Scientist: The target is the protein component of ribonuclease P from Pseudomonadota, part of the enzyme that trims precursor tRNAs. Its sequence is: MLGAPKAGLNSAPEGDRAGQGAAVSSQGFPANQRLLRSAMFRAVLGDRCRSGDGLFTVYARENGLTRARIGITVSRKVSLRAVRRNRIKRLVRESFRHRGAIIVGLDVVAIARPHASAATNNDIIQSLEKHWTRVDHRCRKS

The starting design is an 88-residue helical minibinder: SEEKEELKSELREDYEDLATQADEEIDEELDRAKEQGVEGVDKMSKDELIDFLKDTGEIGDAINEDDSIKADLKEMFQKMIDDVAAAQ

Backbone model:
């Protein structure tokens, strides 16, 4: 079953193709995921619709679907420690999953700012919820 | 104005963050290749490993496309920055 792991490693089994790693690039190889992610980023950023604060910048674009999709960027400028960056990614995914109804029909790209590393979980969640509401109002053509 | 300069600065930072993440994703895939223990891989320098992975096809395509992706993003953000400057 072609099931790339989506957000959450226990997504539907139609994710990654069995992880049969024949050559050097076995499971976890991101070539297809990077191309898909790049195409989503370019499309979303092209509408130039954004909401920013000291913790995140969020770009959004209508996608014509009955669901929301998200791309998340937490670079080494936020933290050199992968554990810290993964914490922020998890909080963004959690907020997206919990509040997805607000942004149904949008593709969003969330970019963490360096100050997010020092922010509490509640501050991160409150910032993201404000951004979901703001892009819902700003980034729909109707 | 200060608002225009702040917005331009934020757009530059957005580009830099996205470009940095693309590079980090390549580094992570190189690290995974080393951990999988392909014979001889752990004795290679980073450049030798990149050359080896470029020849195997799948990772090589991703590595080669990284510069194209960053160039597209740079052009897009530069255009946004120019539009902010021109809107005075």

What is the site like?

Colleague: It spans helices, strands and loops, with many arginines around a hydrophobic patch that includes Phe41, Leu45, Tyr59 and Ile111. The binder meets it with helices 1 and 3. All structures and binding effects here are computed, not measured.

Scientist: What does D14A+E65V do?

Colleague: Binder Asp14, in helix 1, forms salt bridges with target Arg50 and Arg113, hydrogen-bonds to Tyr59, and rests against Thr57, Tyr59 and Ile111. Binder Glu65, in helix 3, has no steady contact. The pair gives a predicted loss, with no reliable placement on the target. Removing the well-connected carboxylate is the likely cause, though the two replacements are not separated.

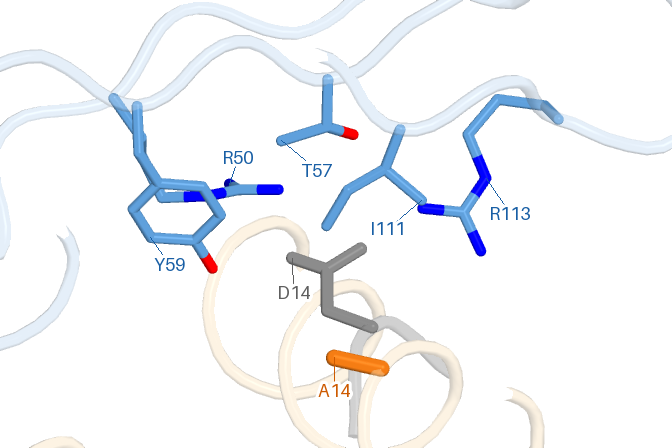
D14A near target Arg50, Tyr59 and Arg113, with the old side chain gray, the new one orange and target residues blue. Dashes in these pictures mark polar contacts in a single prediction; a bond that most other predictions lack is treated as absent in the text.

Scientist: And E24Q+T56L?

Colleague: Binder Glu24, in helix 1, touches target Ser75 and holds Arg76 through a salt bridge and a hydrogen bond to its backbone. Thr56, in a binder loop, has no regular target partner. This design is predicted to impair binding, and its position is uncertain. Glutamine can hydrogen-bond but cannot form a salt bridge, which may contribute.

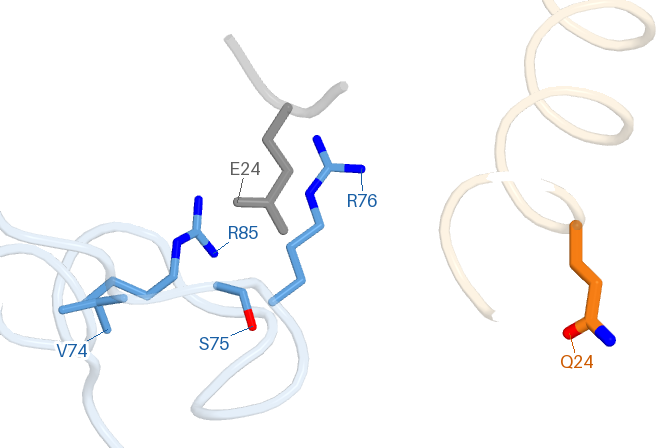
E24Q beside target Ser75 and Arg76.

Scientist: What about L7G+M80I?

Colleague: Binder Leu7, in helix 1, grazes target Arg50, while binder Met80, in helix 3, lies against target Leu45 and Arg48. The result is a predicted loss without a dependable complex. Glycine could loosen the helix, or branched isoleucine could fit poorly where flexible methionine sits.

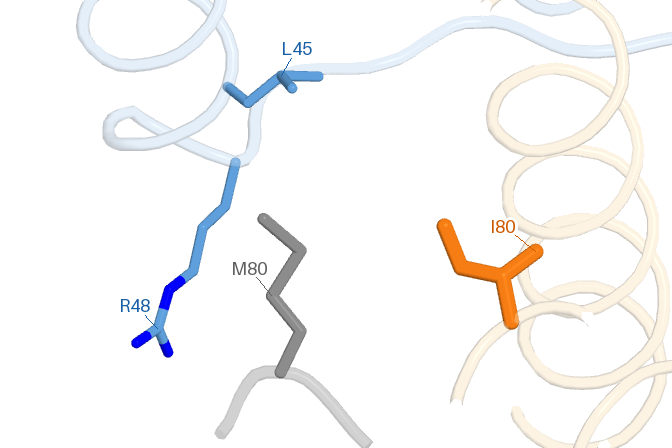
M80I with target Leu45 and Arg48.

Scientist: How does E25D fare?

Colleague: Glu25, in the binder's first helix, forms a salt bridge with target Arg37. Predicted binding is about the same, so the start remains the working design. The binder shifts and Asp25 pairs with target Arg85. Binder Gln21 gains contact with target Val74 and Ser75, and binder Glu28 with target Arg76, while binder Glu24 leaves target Ser75. This basic surface seems to offer alternative partners.

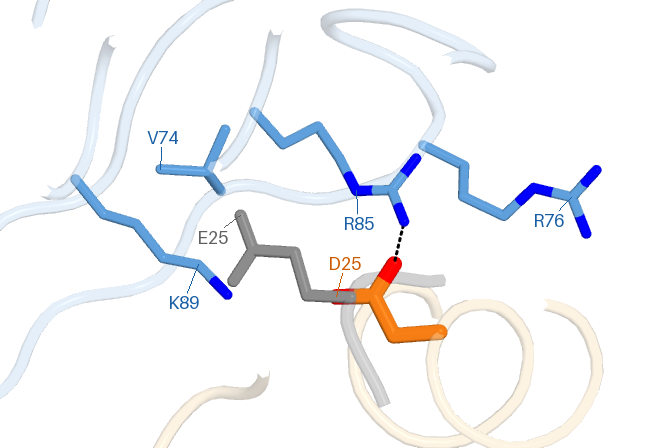
E25D near target Arg76, Arg85 and Lys89.

Scientist: What happens with L7D+E58W?

Colleague: Binder Leu7 has only its light touch on target Arg50, and binder Glu58, in helix 3, makes no lasting contact. Together the replacements are predicted to impair binding, and no clear arrangement emerges. The contacts do not explain this, although aspartate, like glycine, suits a helix less well than leucine.

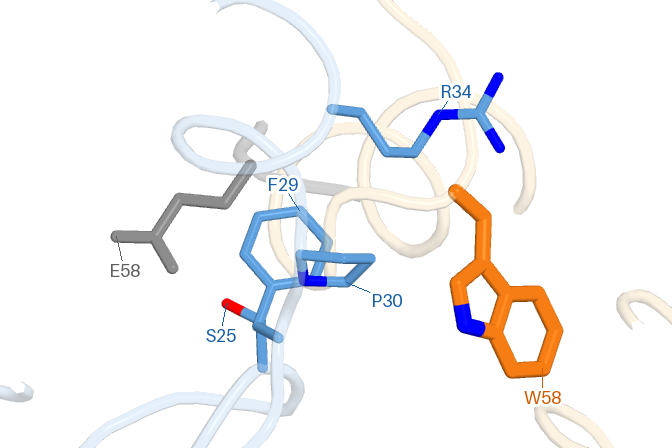
E58W with target Phe29, Pro30 and Arg34.

Scientist: And F52W+T56F?

Colleague: Neither binder Phe52, in helix 2, nor the loop residue Thr56 consistently touches the target. There is a predicted loss, and the binder cannot be placed with confidence. Larger aromatic groups might disturb its own fold, but the contacts offer no explanation.

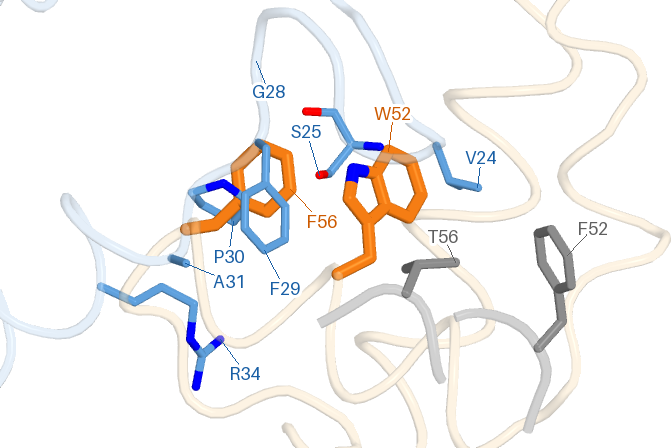
F52W+T56F near target Val24, Phe29 and Arg34.

Scientist: What does T56M do alone?

Colleague: It replaces the same unengaged loop threonine and leaves predicted binding essentially unchanged, so it is not kept. Methionine finds no steady partner either, and as the binder shifts, its Glu24 loses contact with target Ser75. Threonine itself appears dispensable here.

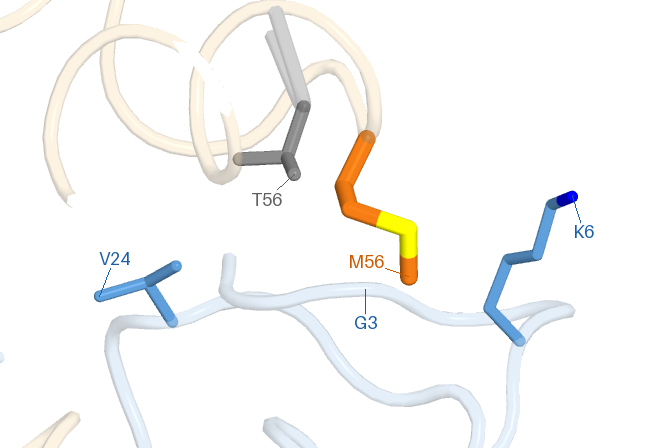
T56M with target Gly3, Lys6 and Val24.

Scientist: How about A62S?

Colleague: Binder Ala62, in helix 3, has no stable target contact at this stage. The prediction is about level, and alanine stays. The serine brushes target Leu35, binder Glu29 gains a salt bridge with target Arg34, and binder Glu24 leaves target Ser75. These changes may be minor or may offset each other.

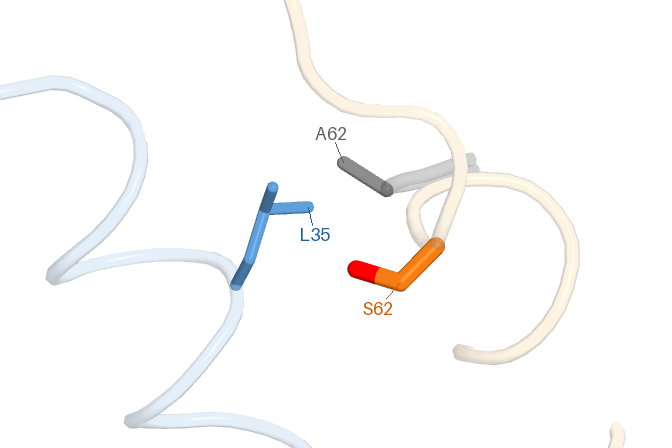
A62S beside target Leu35.

Scientist: What comes of D14W+I69K?

Colleague: Binder Asp14 links target Arg50, Arg113 and Tyr59, and binder Ile69, in helix 3, rests on target Ser38. The design shows a predicted loss, with its placement unresolved. Either replacement could be responsible: tryptophan puts bulk where a small acid fits, and lysine brings positive charge toward an arginine-rich surface.

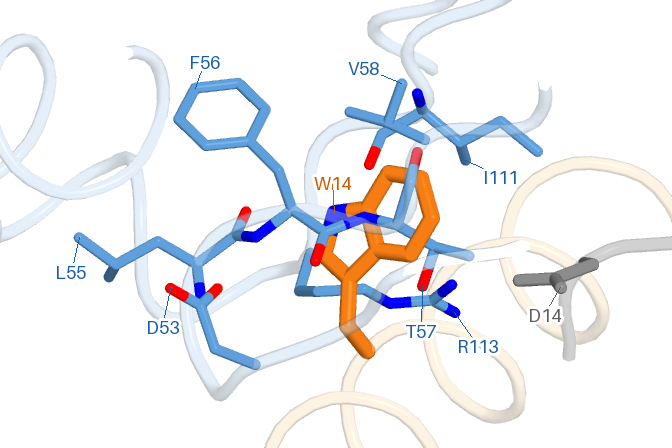
D14W among target Thr57, Ile111 and Arg113.

Scientist: And D14S+D17N?

Colleague: Both sit in the binder's first helix. Asp14 has the network just described, and Asp17 forms salt bridges with target Lys77 and Arg113 while touching Ile111. Replacing both is predicted to impair binding and leaves no trustworthy complex. Lost charge pairing is a plausible reason, but this pair cannot show which position matters.

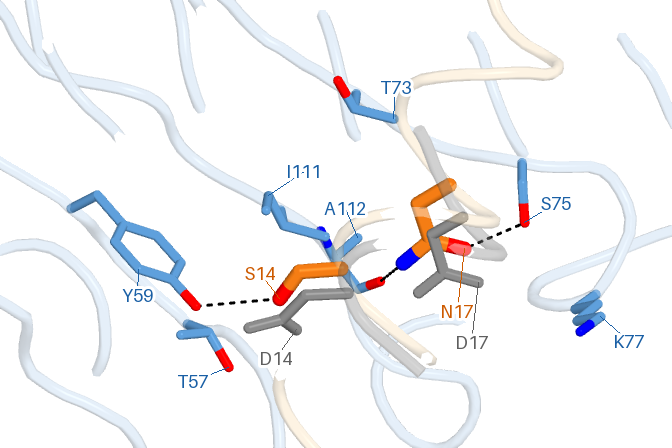
D14S+D17N near target Thr57, Tyr59, Lys77 and Ile111.

Scientist: What about T20A+I69L?

Colleague: Binder Thr20, in helix 1, sits against target Ser75, and binder Ile69 against target Ser38. This brings a predicted gain and becomes the working design. The binder shifts, with Ala20 just grazing Ser75 and Leu69 lying against target Arg42, although binder Lys79 now approaches the similarly charged target Arg48. Both new residues favor helices and may seat the binder better, but neither can be credited alone.

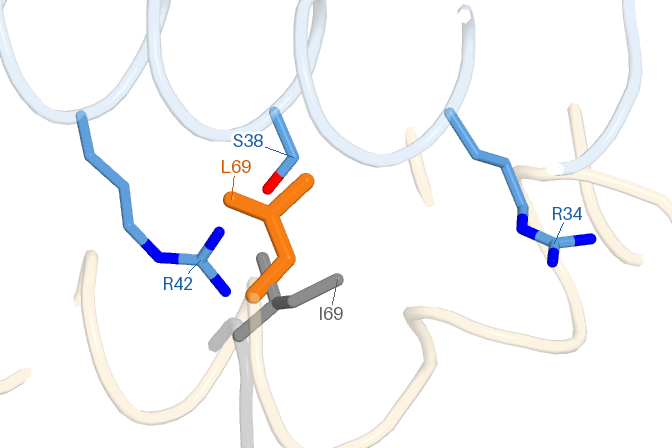
I69L with target Arg34, Ser38 and Arg42.

Scientist: On that background, what does G37M do?

Colleague: Gly37 lies in a binder loop without a steady target contact. The predicted loss is large, and no convincing bound arrangement remains. Contacts do not account for it; perhaps the loop needs a backbone shape that glycine adopts more easily.

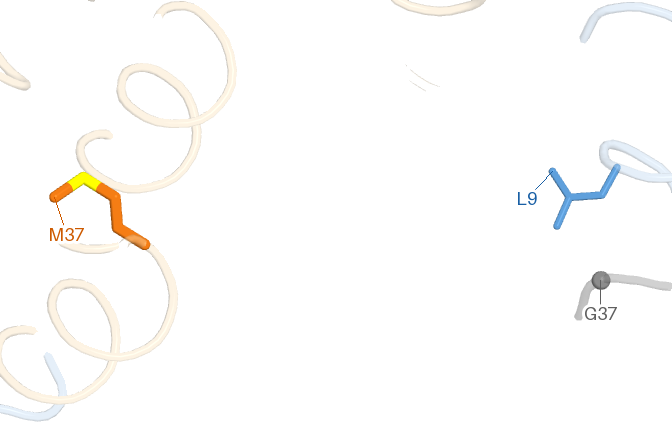
G37M with target Leu9.

Scientist: How does F77E+K79Q fare?

Colleague: In the binder's third helix, Phe77 nestles against target Leu45 and Tyr59, and Lys79 is near target Arg48. The combination is predicted to impair binding. Neither new residue holds a contact. The binder moves, gaining contacts such as its Tyr15 with target Phe41, but its Asp14 loses target Arg50, its Glu16 loses Lys77, and its Leu18 leaves Leu45. Swapping a ring for a charge at the hydrophobic patch probably outweighs any relief of repulsion.

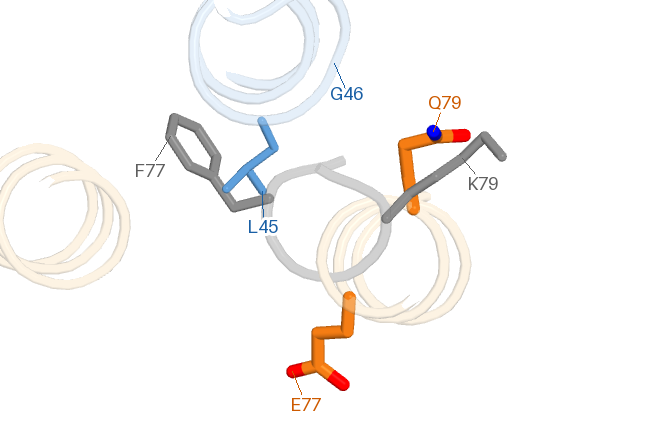
F77E+K79Q near target Leu45 and Gly46.

Scientist: And E10D+M76Q?

Colleague: Binder Glu10, in helix 1, pairs with target Arg50, and binder Met76, in helix 3, lies across target Arg42 and Leu45. A predicted loss follows. In the shifted complex, Asp10 pairs with target Arg113 and Gln76 still touches Leu45. Binder Phe77 gains target Val44, but binder Asp72 loses Arg42 and binder Leu18 loses Leu45. The shorter acid, the more polar side chain, or both may unsettle the fit.

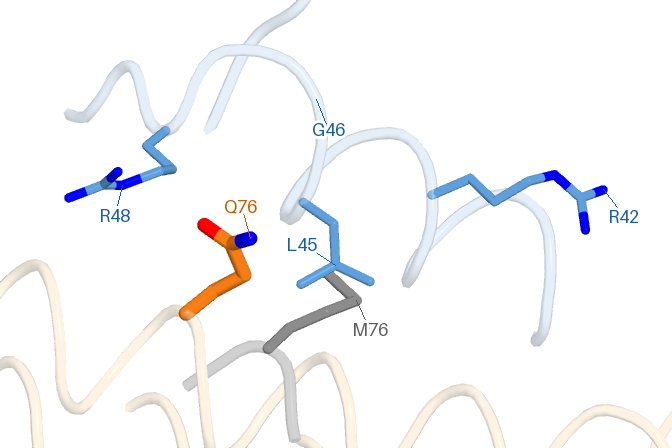
M76Q beside target Arg42 and Leu45.

Scientist: What does M80F do?

Colleague: In the working design, binder Met80 leans on target Arg48. Phenylalanine is predicted to impair binding, with no secure placement to inspect. A rigid, wholly nonpolar ring may adapt less well than methionine to this charged edge.

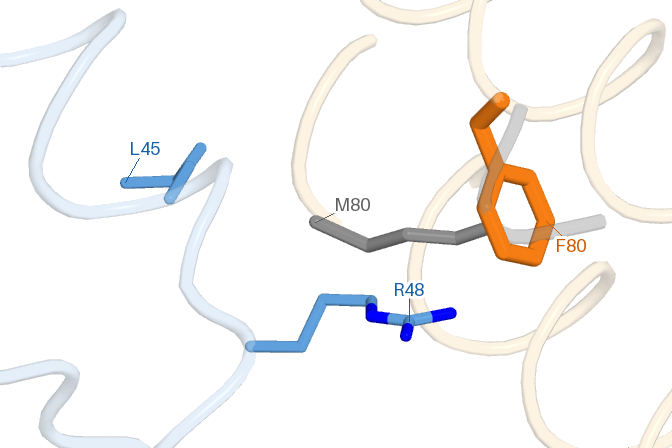
M80F with target Leu45 and Arg48.

Scientist: What about D17G?

Colleague: Binder Asp17 still bridges to target Lys77 and Arg113 and touches Ile111. The replacement gives a large predicted gain and joins the working design. Gly17 only skims target Thr73, Ser75 and Lys77, but the binder shifts: its Glu13 meets target Pro114, its Ala20 meets Lys77, and its Glu29 pairs with Arg34. Binder Glu16 loses its salt bridge to Lys77, and binder Asp72 its packing against target Arg42. Removing the side chain may let helix 1 settle into a fit worth more than the lost charge pairs.

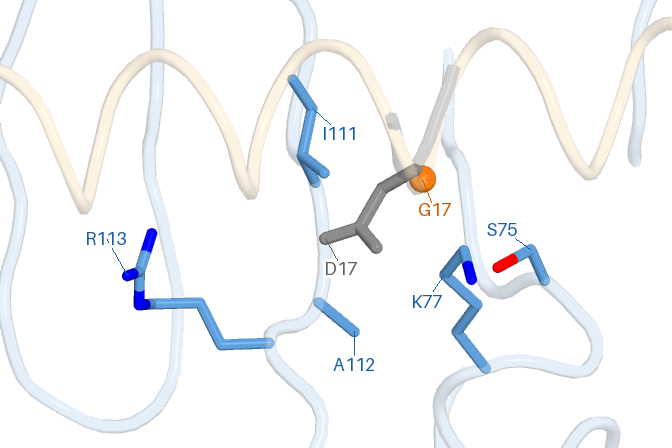
D17G near target Ser75, Lys77 and Arg113.

Scientist: And E29N?

Colleague: Binder Glu29, in helix 1, now has that salt bridge with target Arg34. The outcome is a large predicted loss. Asn29 has no steady partner, and the binder moves, parting its Leu18 from target Phe41, its Ala20 from Lys77 and its Glu25 from Arg37. The acid may help position the whole helix.

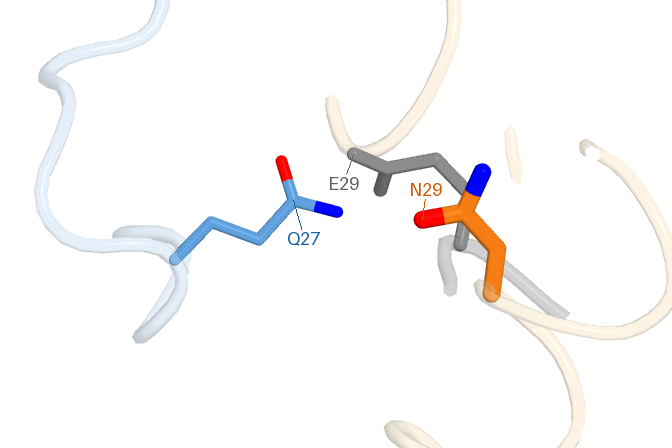
E29N with target Gln27.

Scientist: What happens with D66L+M80Y?

Colleague: In the binder's third helix, Asp66 forms a salt bridge with target Arg34, and Met80 contacts target Arg48. The pair is predicted to improve binding, and both are carried forward. Leu66 lightly touches target Arg37, while Tyr80 lies against target Arg48 and Arg50 and hydrogen-bonds to the Arg48 backbone. That bond could explain why tyrosine differs from phenylalanine, though the background differs and neither replacement is isolated. Binder Met76 leaves target Gly46, and binder Arg32 no longer sits close to target Arg34, possibly easing repulsion. Binder Glu29 also loses Arg34, so that bridge alone may not explain E29N.

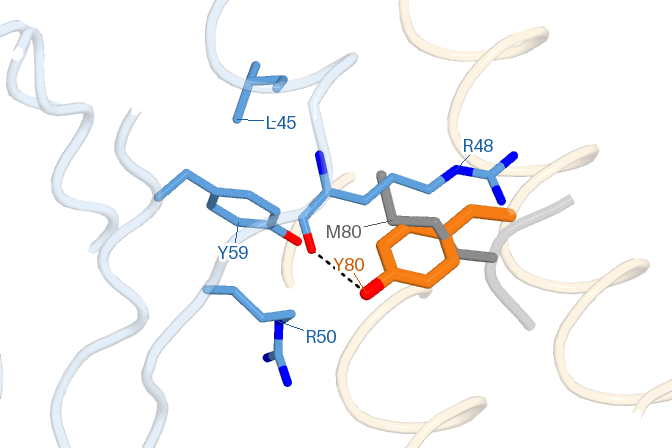
M80Y among target Leu45, Arg48, Arg50 and Tyr59.

Scientist: How does D14Y fare?

Colleague: Binder Asp14 pairs with target Arg50 and Arg113, hydrogen-bonds to Thr57 and Tyr59, and touches Ile111. Tyrosine causes a large predicted loss and leaves the binder's position undetermined. This single replacement suggests that the spot needs a compact acid, consistent with the designs carrying alanine, tryptophan or serine there.

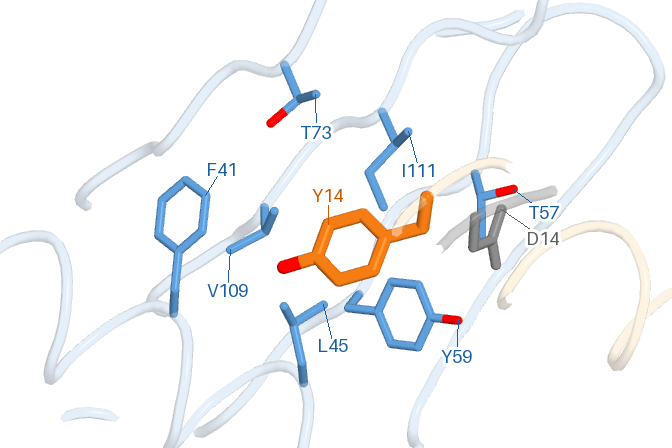
D14Y near target Thr57, Tyr59 and Ile111.

Scientist: Which design ranks highest overall?

Colleague: The one carrying D17G+T20A+D66L+I69L+M80Y, with a large predicted gain over the start and a confidently modelled interface. Its sequence is: SEEKEELKSELREDYEGLAAQADEEIDEELDRAKEQGVEGVDKMSKDELIDFLKDTGEIGDAINELDSLKADLKEMFQKYIDDVAAAQ

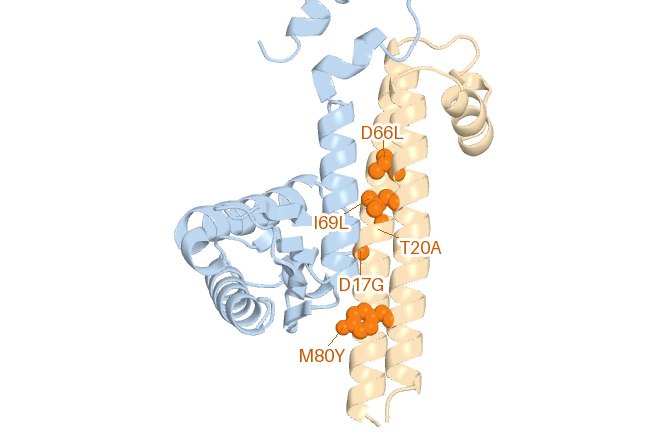
The whole final complex, with the target pale blue, the binder pale orange and side chains that differ from the start as orange spheres.

Scientist: So what does this target want from a binder?

Colleague: The predictions favor well-placed acids around a hydrophobic center. Binder Asp14 has the strongest support, joined by Glu10 and Glu13 at target Arg50 and Arg113. Binder Glu24 and Asp27 engage target Arg76, while binder Glu25, Asp72 and Asp83 pair with target Arg37, Arg42 and Arg48 respectively. In the center, binder Leu18, Leu73, Met76 and Phe77 gather around target Leu45.

They also favor glycine at binder position 17 and, as pairs, Ala20 with Leu69 and Leu66 with Tyr80. They argue against replacing binder Asp14, putting asparagine at 29 or methionine at 37, or using phenylalanine at 80. Less directly, they disfavor polar replacements at 76 and 77 and helix-weakening ones at 7. Even on so basic a target, a salt bridge can be worth giving up when a smaller residue appears to let the helix fit better.